# Antibody Fv substitutions against protein adenylyltransferase

The target is protein adenylyltransferase.

Target sequence: MDALSLLREHEPELKKRFSVAKIGIFGSFSRREERLDSDVDILVTFQEGKKTFDNFMGTKFYLEDLFQRKVDLVTDAALKPLIREPILQEVVYA

Starting Fv, numbered sequentially along each chain: VH: QVQLVQSGAEVKKPGASVKVSCKASGYTFTKHAINWVRQAPGQGLEWMGEIMPLVAYTNYDEKFQGRVTMTRDTSISTAYMELSRLRSDDTAVYYCARSTRHIIGSLGYWGQGTTVTVSS VL: DIQMTQSPSFLSASVGDRVTITCRASQSIHSNLAWYQQKPEKAPKRLIYKASKLDSGVPSRFSGSGSGTEFTLTISSLQPEDFATYYCQQRYNGEATFGQGTKLEIK

Predicted structure:
Amino acid sequence: MDALSLLREHEPELKKRFSVAKIGIFGSFSRREERLDSDVDILVTFQEGKKTFDNFMGTKFYLEDLFQRKVDLVTDAALKPLIREPILQEVVYA
Amino acid sequence: QVQLVQSGAEVKKPGASVKVSCKASGYTFTKHAINWVRQAPGQGLEWMGEIMPLVAYTNYDEKFQGRVTMTRDTSISTAYMELSRLRSDDTAVYYCARSTRHIIGSLGYWGQGTTVTVSS
Amino acid sequence: DIQMTQSPSFLSASVGDRVTITCRASQSIHSNLAWYQQKPEKAPKRLIYKASKLDSGVPSRFSGSGSGTEFTLTISSLQPEDFATYYCQQRYNGEATFGQGTKLEIK
């Protein structure tokens, strides 16, 4: 499965439905090291004032349906300092 | 066992509203969208929209935008579809159906249907 | 909006026949297609999901194929209980669209 291509194809819907501003893939799927049961690691930012429970969970549910597997959805603000820069260098945006 | 049980048949006059209930059991209600699909006599299936119970997110087909309201009560695992300003061509069987996934999965489980008759 | 066109609208066949029903999408939906069977006065029943995956309890004479814009439902040896109307449905991007249906009558 080409997770990045799927993410890019669906980005307009994510922006429209859930007020997503930016969205990218990192972790094993961005490195093409994923296993059959690997989770998909997604970094997301929402439009100003739109980081809500509904938008976060809606995005997560949509992506889990899209990828047919668990999605670890993370916001920029939730990145812990020690892992922030490695993740930001690894992420591939839609 | 996943089960969707709908409210009983309704007879309405033009201009009225109808509210159909769909009580779910056998799964985690909040994690799967409930879809509403109707079928007029002798006609095909027509998707009306969906609600994702955890987040109260709704998505309505354009044809019904402005007339349909989908709600839920998570404390009793029940979804509702209300259609207002009824016309005779709203006469149909109304089904609730559960997405197999959260939002964009296909519809693996269906209620028994609720007949709504709109006549003057 | 993704439109779904089903053909034929009506099909008459004999017990034991191989029948095919075609569904076409107005744009690529990859494999996000399901097939449903509906008998008179009953709720629809899902037969196939993800274009080709057989739902639990569905007889193996049913099969689905296709991806992108063209999809087929095949019944390899028609049985009397297969008299029904068949619908395809896309679930690509949160919208849902049914085909017009195919009424299958058994001679």

Every structure here is predicted, and each verdict on binding is computed from the modelled interface rather than measured.

## Heavy-chain Met52Gln and Ile104Leu

In the starting design, heavy-chain Met52 in CDR-H2 rests on target Phe61. Heavy-chain Ile104 in CDR-H3 lies against target Tyr62 and Asp65, with a backbone hydrogen bond to the aspartate.

The pair is predicted to be advantageous and becomes the current lead. Both new residues keep the old contacts, Leu104 also reaches target Leu66, and heavy-chain Asn59 gains a hydrogen bond to target Arg17. Leucine branches farther from the backbone and may fit this helix better, though either substitution could be responsible.

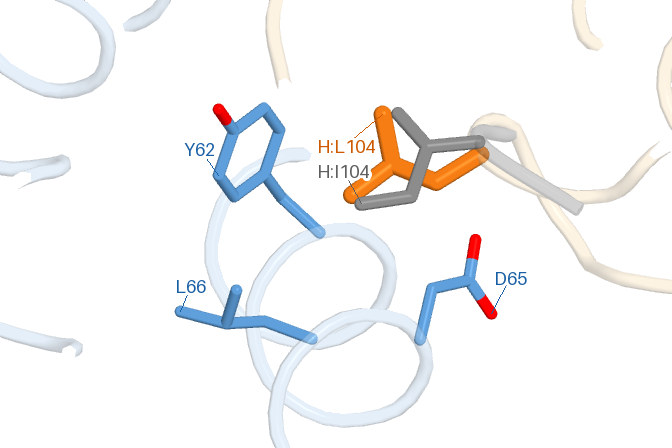
Heavy-chain Ile104Leu beside target Tyr62, Asp65 and Leu66, with the old side chain gray, the new one orange and target residues blue. Each close-up shows one of several predicted models, with close polar atoms joined by dashes; some don't hold up in repeat predictions, and the text doesn't count them.

## Heavy-chain Arg101Asn and light-chain Gly94Trp

Heavy-chain Arg101 in CDR-H3 leans on target Asp65, while light-chain Gly94 in CDR-L3 only grazes target Arg17 and Tyr62.

This mutant is predicted to be severely damaging. It cannot be placed reliably on the target, so its contacts are unknown. Tryptophan may be too large for the space around glycine, but its effect cannot be separated from losing the arginine.

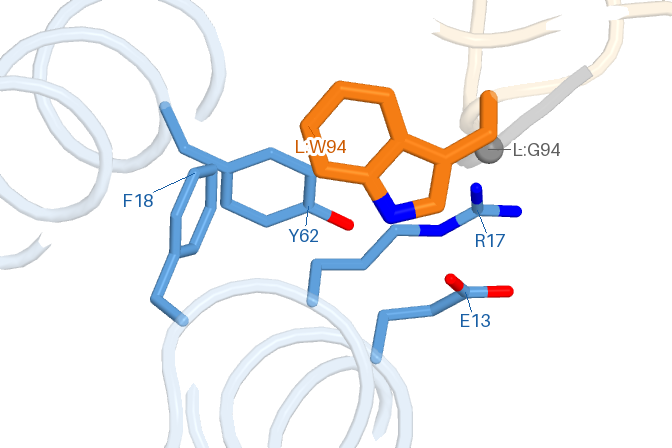
Light-chain Gly94Trp with target Glu13, Arg17, Phe18 and Tyr62.

## Heavy-chain Val55Thr

Heavy-chain Val55 in CDR-H2 nestles against Phe53, Asp54 and Met57 on a target helix.

Threonine is predicted to be damaging, and no dependable binding arrangement emerges. The two side chains are nearly the same shape, so the likely cost is chemical: a hydroxyl replaces a methyl against a largely nonpolar patch.

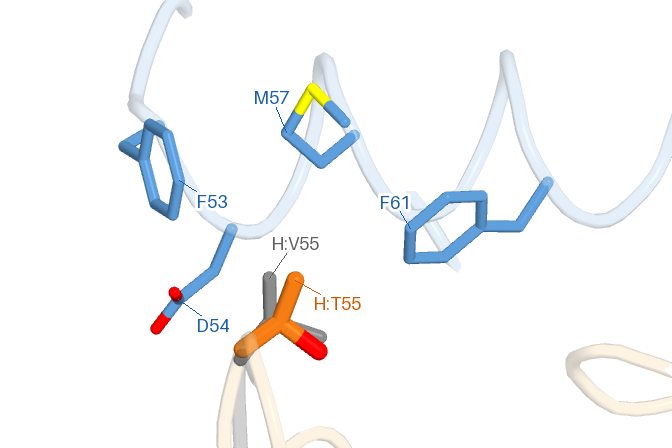
Heavy-chain Val55Thr with target Phe53, Asp54, Met57 and Phe61.

## Light-chain Asn93Asp and Gly94Arg

These CDR-L3 neighbours make only glancing contact, Asn93 with target His10 and Tyr62, and Gly94 with target Arg17 and Tyr62.

Together the substitutions are predicted to be highly damaging, and the geometry of the complex is uncertain. Arginine could crowd or repel target Arg17, and aspartate could sit poorly near target Glu13.

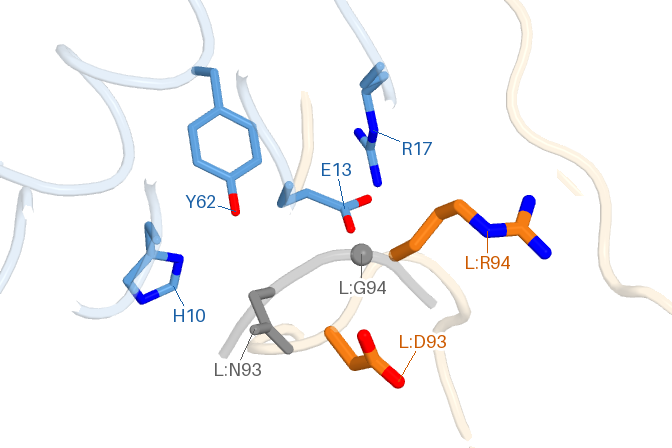
Light-chain Asn93Asp and Gly94Arg near target His10, Glu13, Arg17 and Tyr62.

## Heavy-chain Val55Arg

A long, charged side chain replaces the heavy-chain valine that touches target Phe53, Asp54 and Met57.

The change is predicted to be strongly damaging, with no trustworthy placement of the Fv. A salt bridge to target Asp54 is conceivable, but this result and the threonine one both suggest that the site prefers a compact nonpolar group.

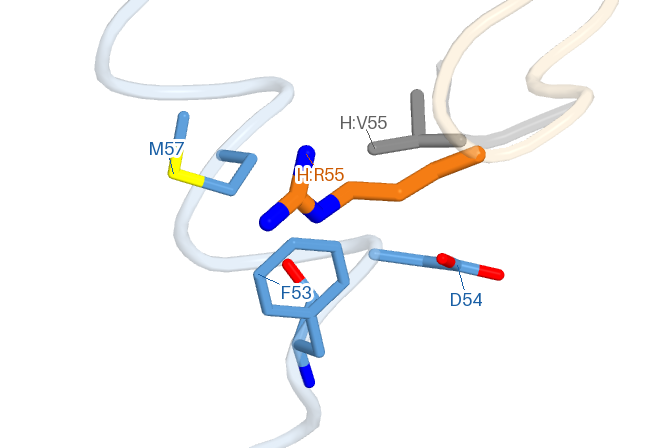
Heavy-chain Val55Arg overlaid on the current lead's pose, with target Phe53, Asp54 and Met57.

## Heavy-chain Asn59Trp and His102Leu

Heavy-chain Asn59 in CDR-H2 touches and hydrogen-bonds to target Arg17. Heavy-chain His102 in CDR-H3 rests on target Phe61 and bonds to target Asp65 through both backbone and side chain.

Predicted to be very damaging, this mutant yields no interpretable interface. Tryptophan lacks asparagine's hydrogen-bond acceptor and leucine lacks histidine's polar ring, so either loss may matter.

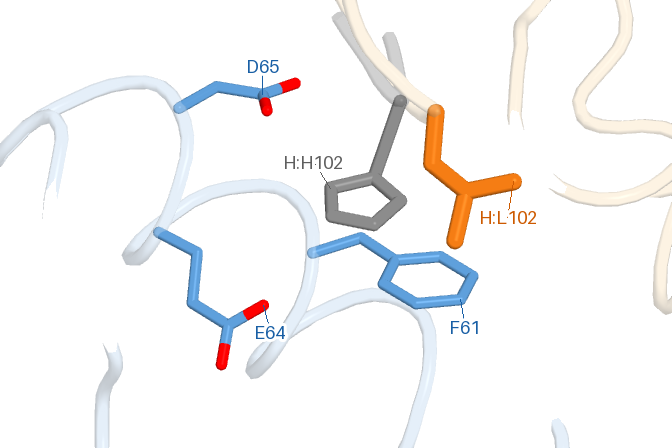
Heavy-chain His102Leu overlaid on the current lead's pose, with target Phe61, Glu64 and Asp65.

## Heavy-chain Val55Asn and light-chain Tyr92Arg

Heavy-chain Val55 covers target Phe53, Asp54 and Met57. Light-chain Tyr92 in CDR-L3 hydrogen-bonds to target Glu9 and His10 and lies against the histidine.

The combination is predicted to be severely damaging, and its contacts cannot be assigned. Another polar residue at heavy-chain position 55 fits the earlier pattern, although removing the tyrosine ring may cost as much.

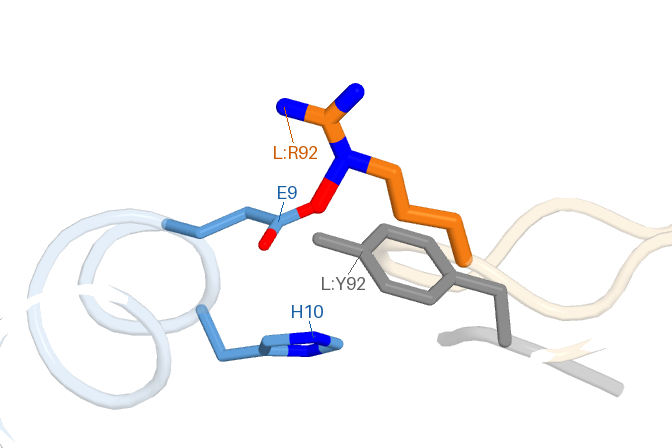
Light-chain Tyr92Arg with target Glu9 and His10.

## Heavy-chain Leu54Gly and light-chain Gly94Ser

Heavy-chain Leu54 in CDR-H2 sits on target Phe61, and light-chain Gly94 brushes target Arg17 and Tyr62.

These substitutions are predicted to be advantageous, and both enter the current lead. Ser94 hydrogen-bonds to target Glu13, while Gly54 only skims target Phe53. Heavy-chain Ala56 now touches target Asp54 and forms a backbone hydrogen bond to it, although heavy-chain Val55 and Ile103 lose target Phe53 and Phe61, respectively. Serine may add a bond without crowding, and glycine may let CDR-H2 resettle, but neither is tested alone.

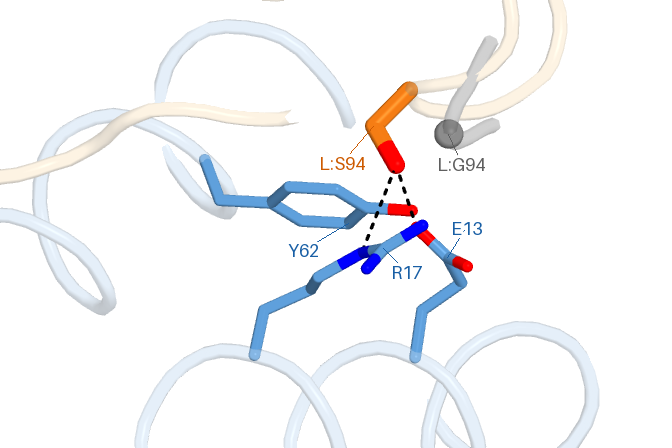
Light-chain Gly94Ser with target Glu13, Arg17 and Tyr62.

## Heavy-chain Asn59Tyr and Leu104Ser

Heavy-chain Asn59 bonds to target Arg17. Heavy-chain Leu104 lies across target Tyr62, Asp65 and Leu66, with its backbone bonded to Asp65.

The result is predicted to be strongly damaging, and the Fv finds no well-defined position. Serine would give up most of leucine's nonpolar surface, while tyrosine may disturb the bond to Arg17.

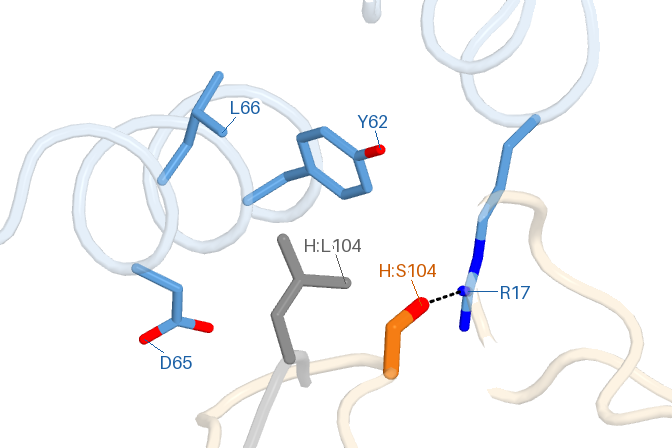
Heavy-chain Leu104Ser with target Arg17, Tyr62, Asp65 and Leu66.

## Heavy-chain Ile103Leu and light-chain Ser94Tyr

Heavy-chain Ile103 in CDR-H3 makes a backbone hydrogen bond to target Asp65, and light-chain Ser94 bonds to target Glu13.

This pairing is predicted to be highly damaging and leaves the binding mode unresolved. Tyrosine echoes the other large residues tried at light-chain position 94, which suggests limited room. Each comes with a second substitution, however, and leucine's altered branching may contribute here.

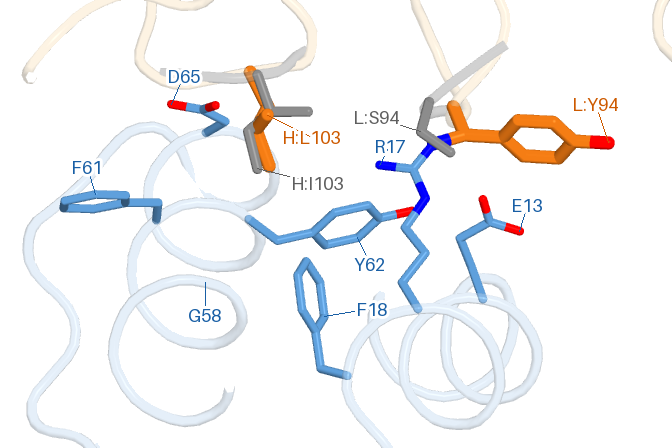
Heavy-chain Ile103Leu and light-chain Ser94Tyr with target Glu13, Arg17, Phe61, Tyr62 and Asp65.

## Heavy-chain Asn59Tyr

On its own, tyrosine replaces the heavy-chain asparagine that touches and hydrogen-bonds to target Arg17.

The single substitution is predicted to be severely damaging, with no reliable complex to inspect. The short amide probably meets Arg17 at a distance that a bulky ring cannot match. This change could account for the earlier Asn59Tyr and Leu104Ser result, leaving serine's own effect unknown.

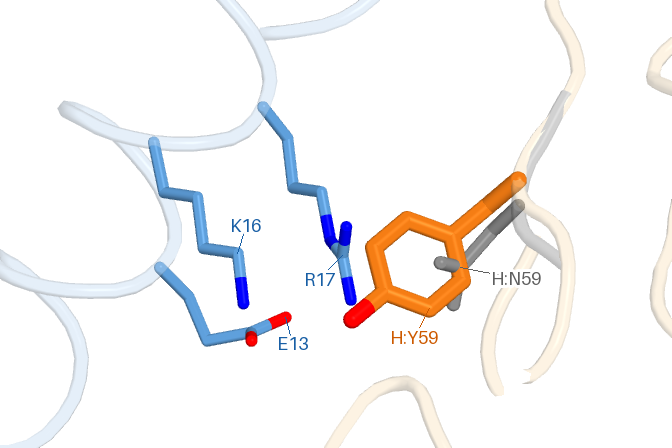
Heavy-chain Asn59Tyr overlaid on the current lead's pose, with target Glu13, Lys16 and Arg17.

## Heavy-chain Gly54Ile and Leu104Lys

Heavy-chain Gly54 scarcely reaches target Phe53, whereas heavy-chain Leu104 fits against target Tyr62, Asp65 and Leu66.

The mutant is predicted to be very damaging, and its orientation is uncertain. Despite the nearby aspartate, lysine may pay for bringing charge against Tyr62 and Leu66. Isoleucine could also restrict a loop shape that glycine allows.

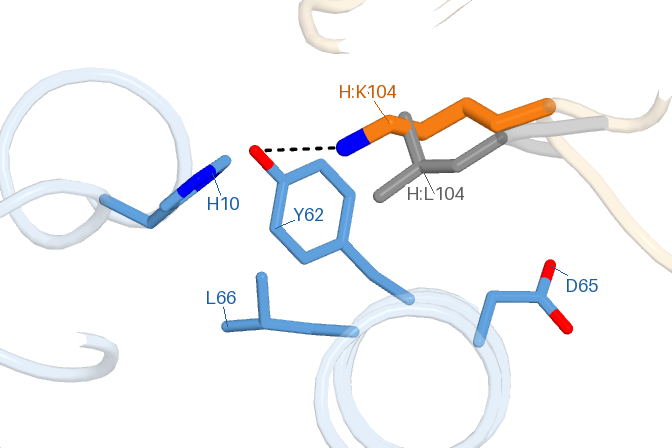
Heavy-chain Leu104Lys with target His10, Tyr62, Asp65 and Leu66.

## Heavy-chain Ile103Val and light-chain Lys50Ser

Heavy-chain Ile103 bonds through its backbone to target Asp65, and light-chain Lys50 in CDR-L2 hydrogen-bonds to target Gln68.

Shortening both is predicted to be damaging. Val103 keeps the backbone bond and touches target Tyr62, but Ser50 has no consistent partner. Heavy-chain Val55 gains target Phe53 and Phe61, while heavy-chain Ala56 no longer rests against target Asp54. The lost bond to Gln68 is a plausible cause, though valine may share the cost.

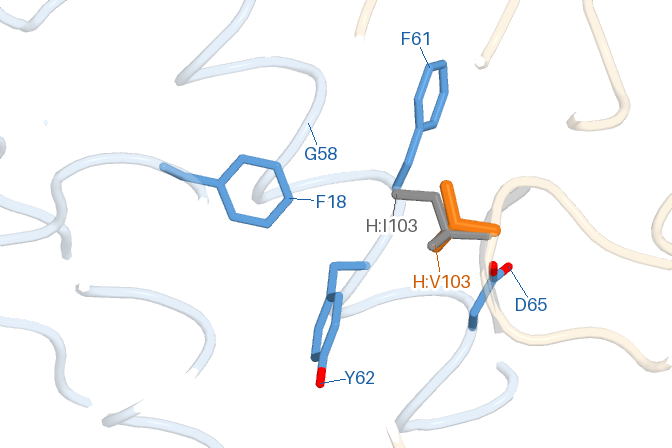
Heavy-chain Ile103Val with target Phe18, Gly58, Phe61, Tyr62 and Asp65.

## Heavy-chain Arg101Gly and Leu104Asp

Heavy-chain Arg101 touches target Asp65 and Gln68 and hydrogen-bonds to the latter. Heavy-chain Leu104 covers target Tyr62, Asp65 and Leu66.

The double change is predicted to be strongly damaging, and no credible interface forms in the model. Aspartate removes a hydrophobic side chain and would put negative charge beside target Asp65, a likely penalty. This mutant cannot reveal glycine's share.

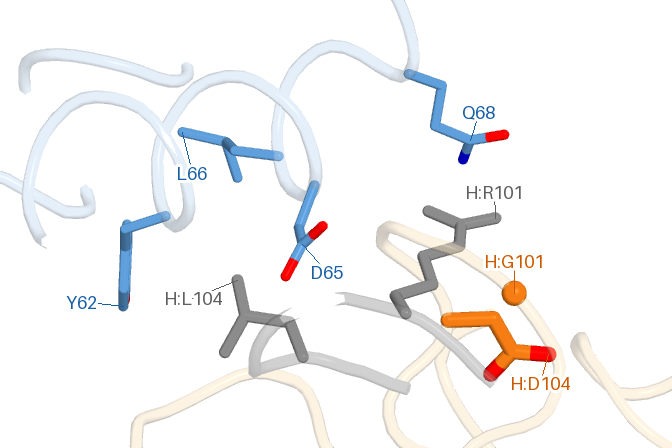
Heavy-chain Arg101Gly and Leu104Asp overlaid on the current lead's pose, with target Tyr62, Asp65, Leu66 and Gln68.

## Light-chain Asn93Phe and Glu95Thr

In CDR-L3, light-chain Asn93 lightly brushes target His10, Glu13 and Tyr62, and light-chain Glu95 just reaches target Arg17.

The two are predicted to be advantageous and join the current lead. Phe93 settles against target His10 and Glu13, while Thr95 stays marginal. Light-chain Tyr92 adds contact with target Leu6 and Glu9, and heavy-chain Val55 gains target Phe61, although heavy-chain Ala56 lets go of target Asp54. The new ring plausibly fills underused space along the helix, but threonine may also contribute.

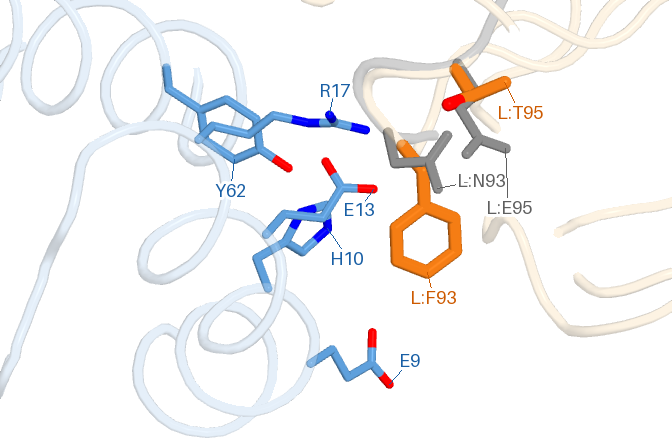
Light-chain Asn93Phe and Glu95Thr with target Glu9, His10, Glu13, Arg17 and Tyr62.

## Heavy-chain Arg101Gly

In the current lead, heavy-chain Arg101 lies against target Asp65 and Gln68, hydrogen-bonding to Gln68 and to the Asp65 backbone.

Removing the side chain is predicted to be advantageous, and this mutant becomes the current lead. Gly101 hardly meets Asp65, but heavy-chain Ile103 gains target Phe18, Gly58 and Phe61. A more flexible CDR-H3 may trade polar contacts for closer hydrophobic packing. This points to Leu104Asp as the problem in the earlier pair, though the light chains differ.

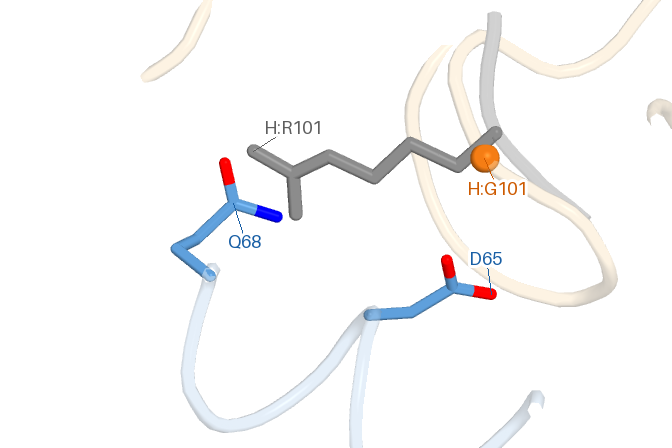
Heavy-chain Arg101Gly with target Asp65 and Gln68.

## Heavy-chain His102Tyr and Ile103Arg

Heavy-chain His102 rests on target Phe61, and heavy-chain Ile103 sits among target Phe18, Gly58, Phe61 and Tyr62. Both backbones bond to target Asp65.

Replacing them is predicted to be severely damaging. The backbone bonds survive and Tyr102 still meets Phe61, but Arg103 keeps only Tyr62 of its packing partners and approaches the positively charged target Arg17. Heavy-chain Val55 loses target Phe61, while light-chain Tyr92 gains target Leu66 and a backbone bond to target His10. Repulsion and lost packing probably dominate, although tyrosine's effect is not isolated.

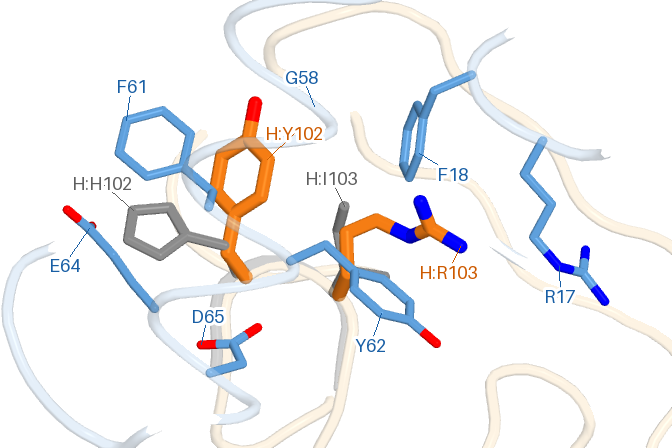
Heavy-chain His102Tyr and Ile103Arg with target Arg17, Phe18, Phe61, Tyr62 and Asp65.

## The final design and what the predictions favor

The best design of the series carries heavy-chain Met52Gln, Leu54Gly, Arg101Gly and Ile104Leu with light-chain Asn93Phe, Gly94Ser and Glu95Thr. Together they are predicted to be strongly advantageous over the start, and the interface is modelled with confidence.

Final Fv: VH: QVQLVQSGAEVKKPGASVKVSCKASGYTFTKHAINWVRQAPGQGLEWMGEIQPGVAYTNYDEKFQGRVTMTRDTSISTAYMELSRLRSDDTAVYYCARSTGHILGSLGYWGQGTTVTVSS VL: DIQMTQSPSFLSASVGDRVTITCRASQSIHSNLAWYQQKPEKAPKRLIYKASKLDSGVPSRFSGSGSGTEFTLTISSLQPEDFATYYCQQRYFSTATFGQGTKLEIK

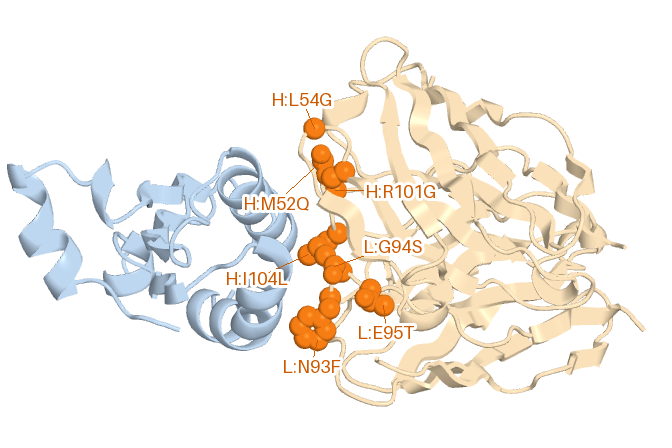
The whole final complex, with the target pale blue, the binder pale orange and side chains that differ from the start as orange spheres.

The predictions favor a CDR-H3 whose backbone grips target Asp65 through heavy-chain positions 102 to 104. Heavy-chain His102 meets target Phe61, while branched hydrophobic residues at 103 and 104 cover target Phe18, Gly58, Phe61 and Tyr62. Glycine is preferred to arginine at heavy-chain 101, despite making less contact itself.

In CDR-H2, they favor compact, nonpolar heavy-chain Val55 and the short amide of heavy-chain Asn59 facing target Arg17. Heavy-chain Gln52, Ala56 and Tyr57 complete this side, touching target Phe61, Asp54, and Arg17 with Phe18, respectively.

On the light chain, they favor aromatic Tyr92 and Phe93 along target Glu9, His10 and Glu13. Small, polar light-chain Ser94 bonds to target Glu13 and Arg17, and light-chain His30 bonds to target Glu9.

The clearest things to avoid are polar or charged residues at heavy-chain 55 and a bulky ring at heavy-chain 59. Paired substitutions also argue, less directly, against charge at heavy-chain 103 or 104, large residues at light-chain 94, and giving up light-chain Tyr92 or Lys50.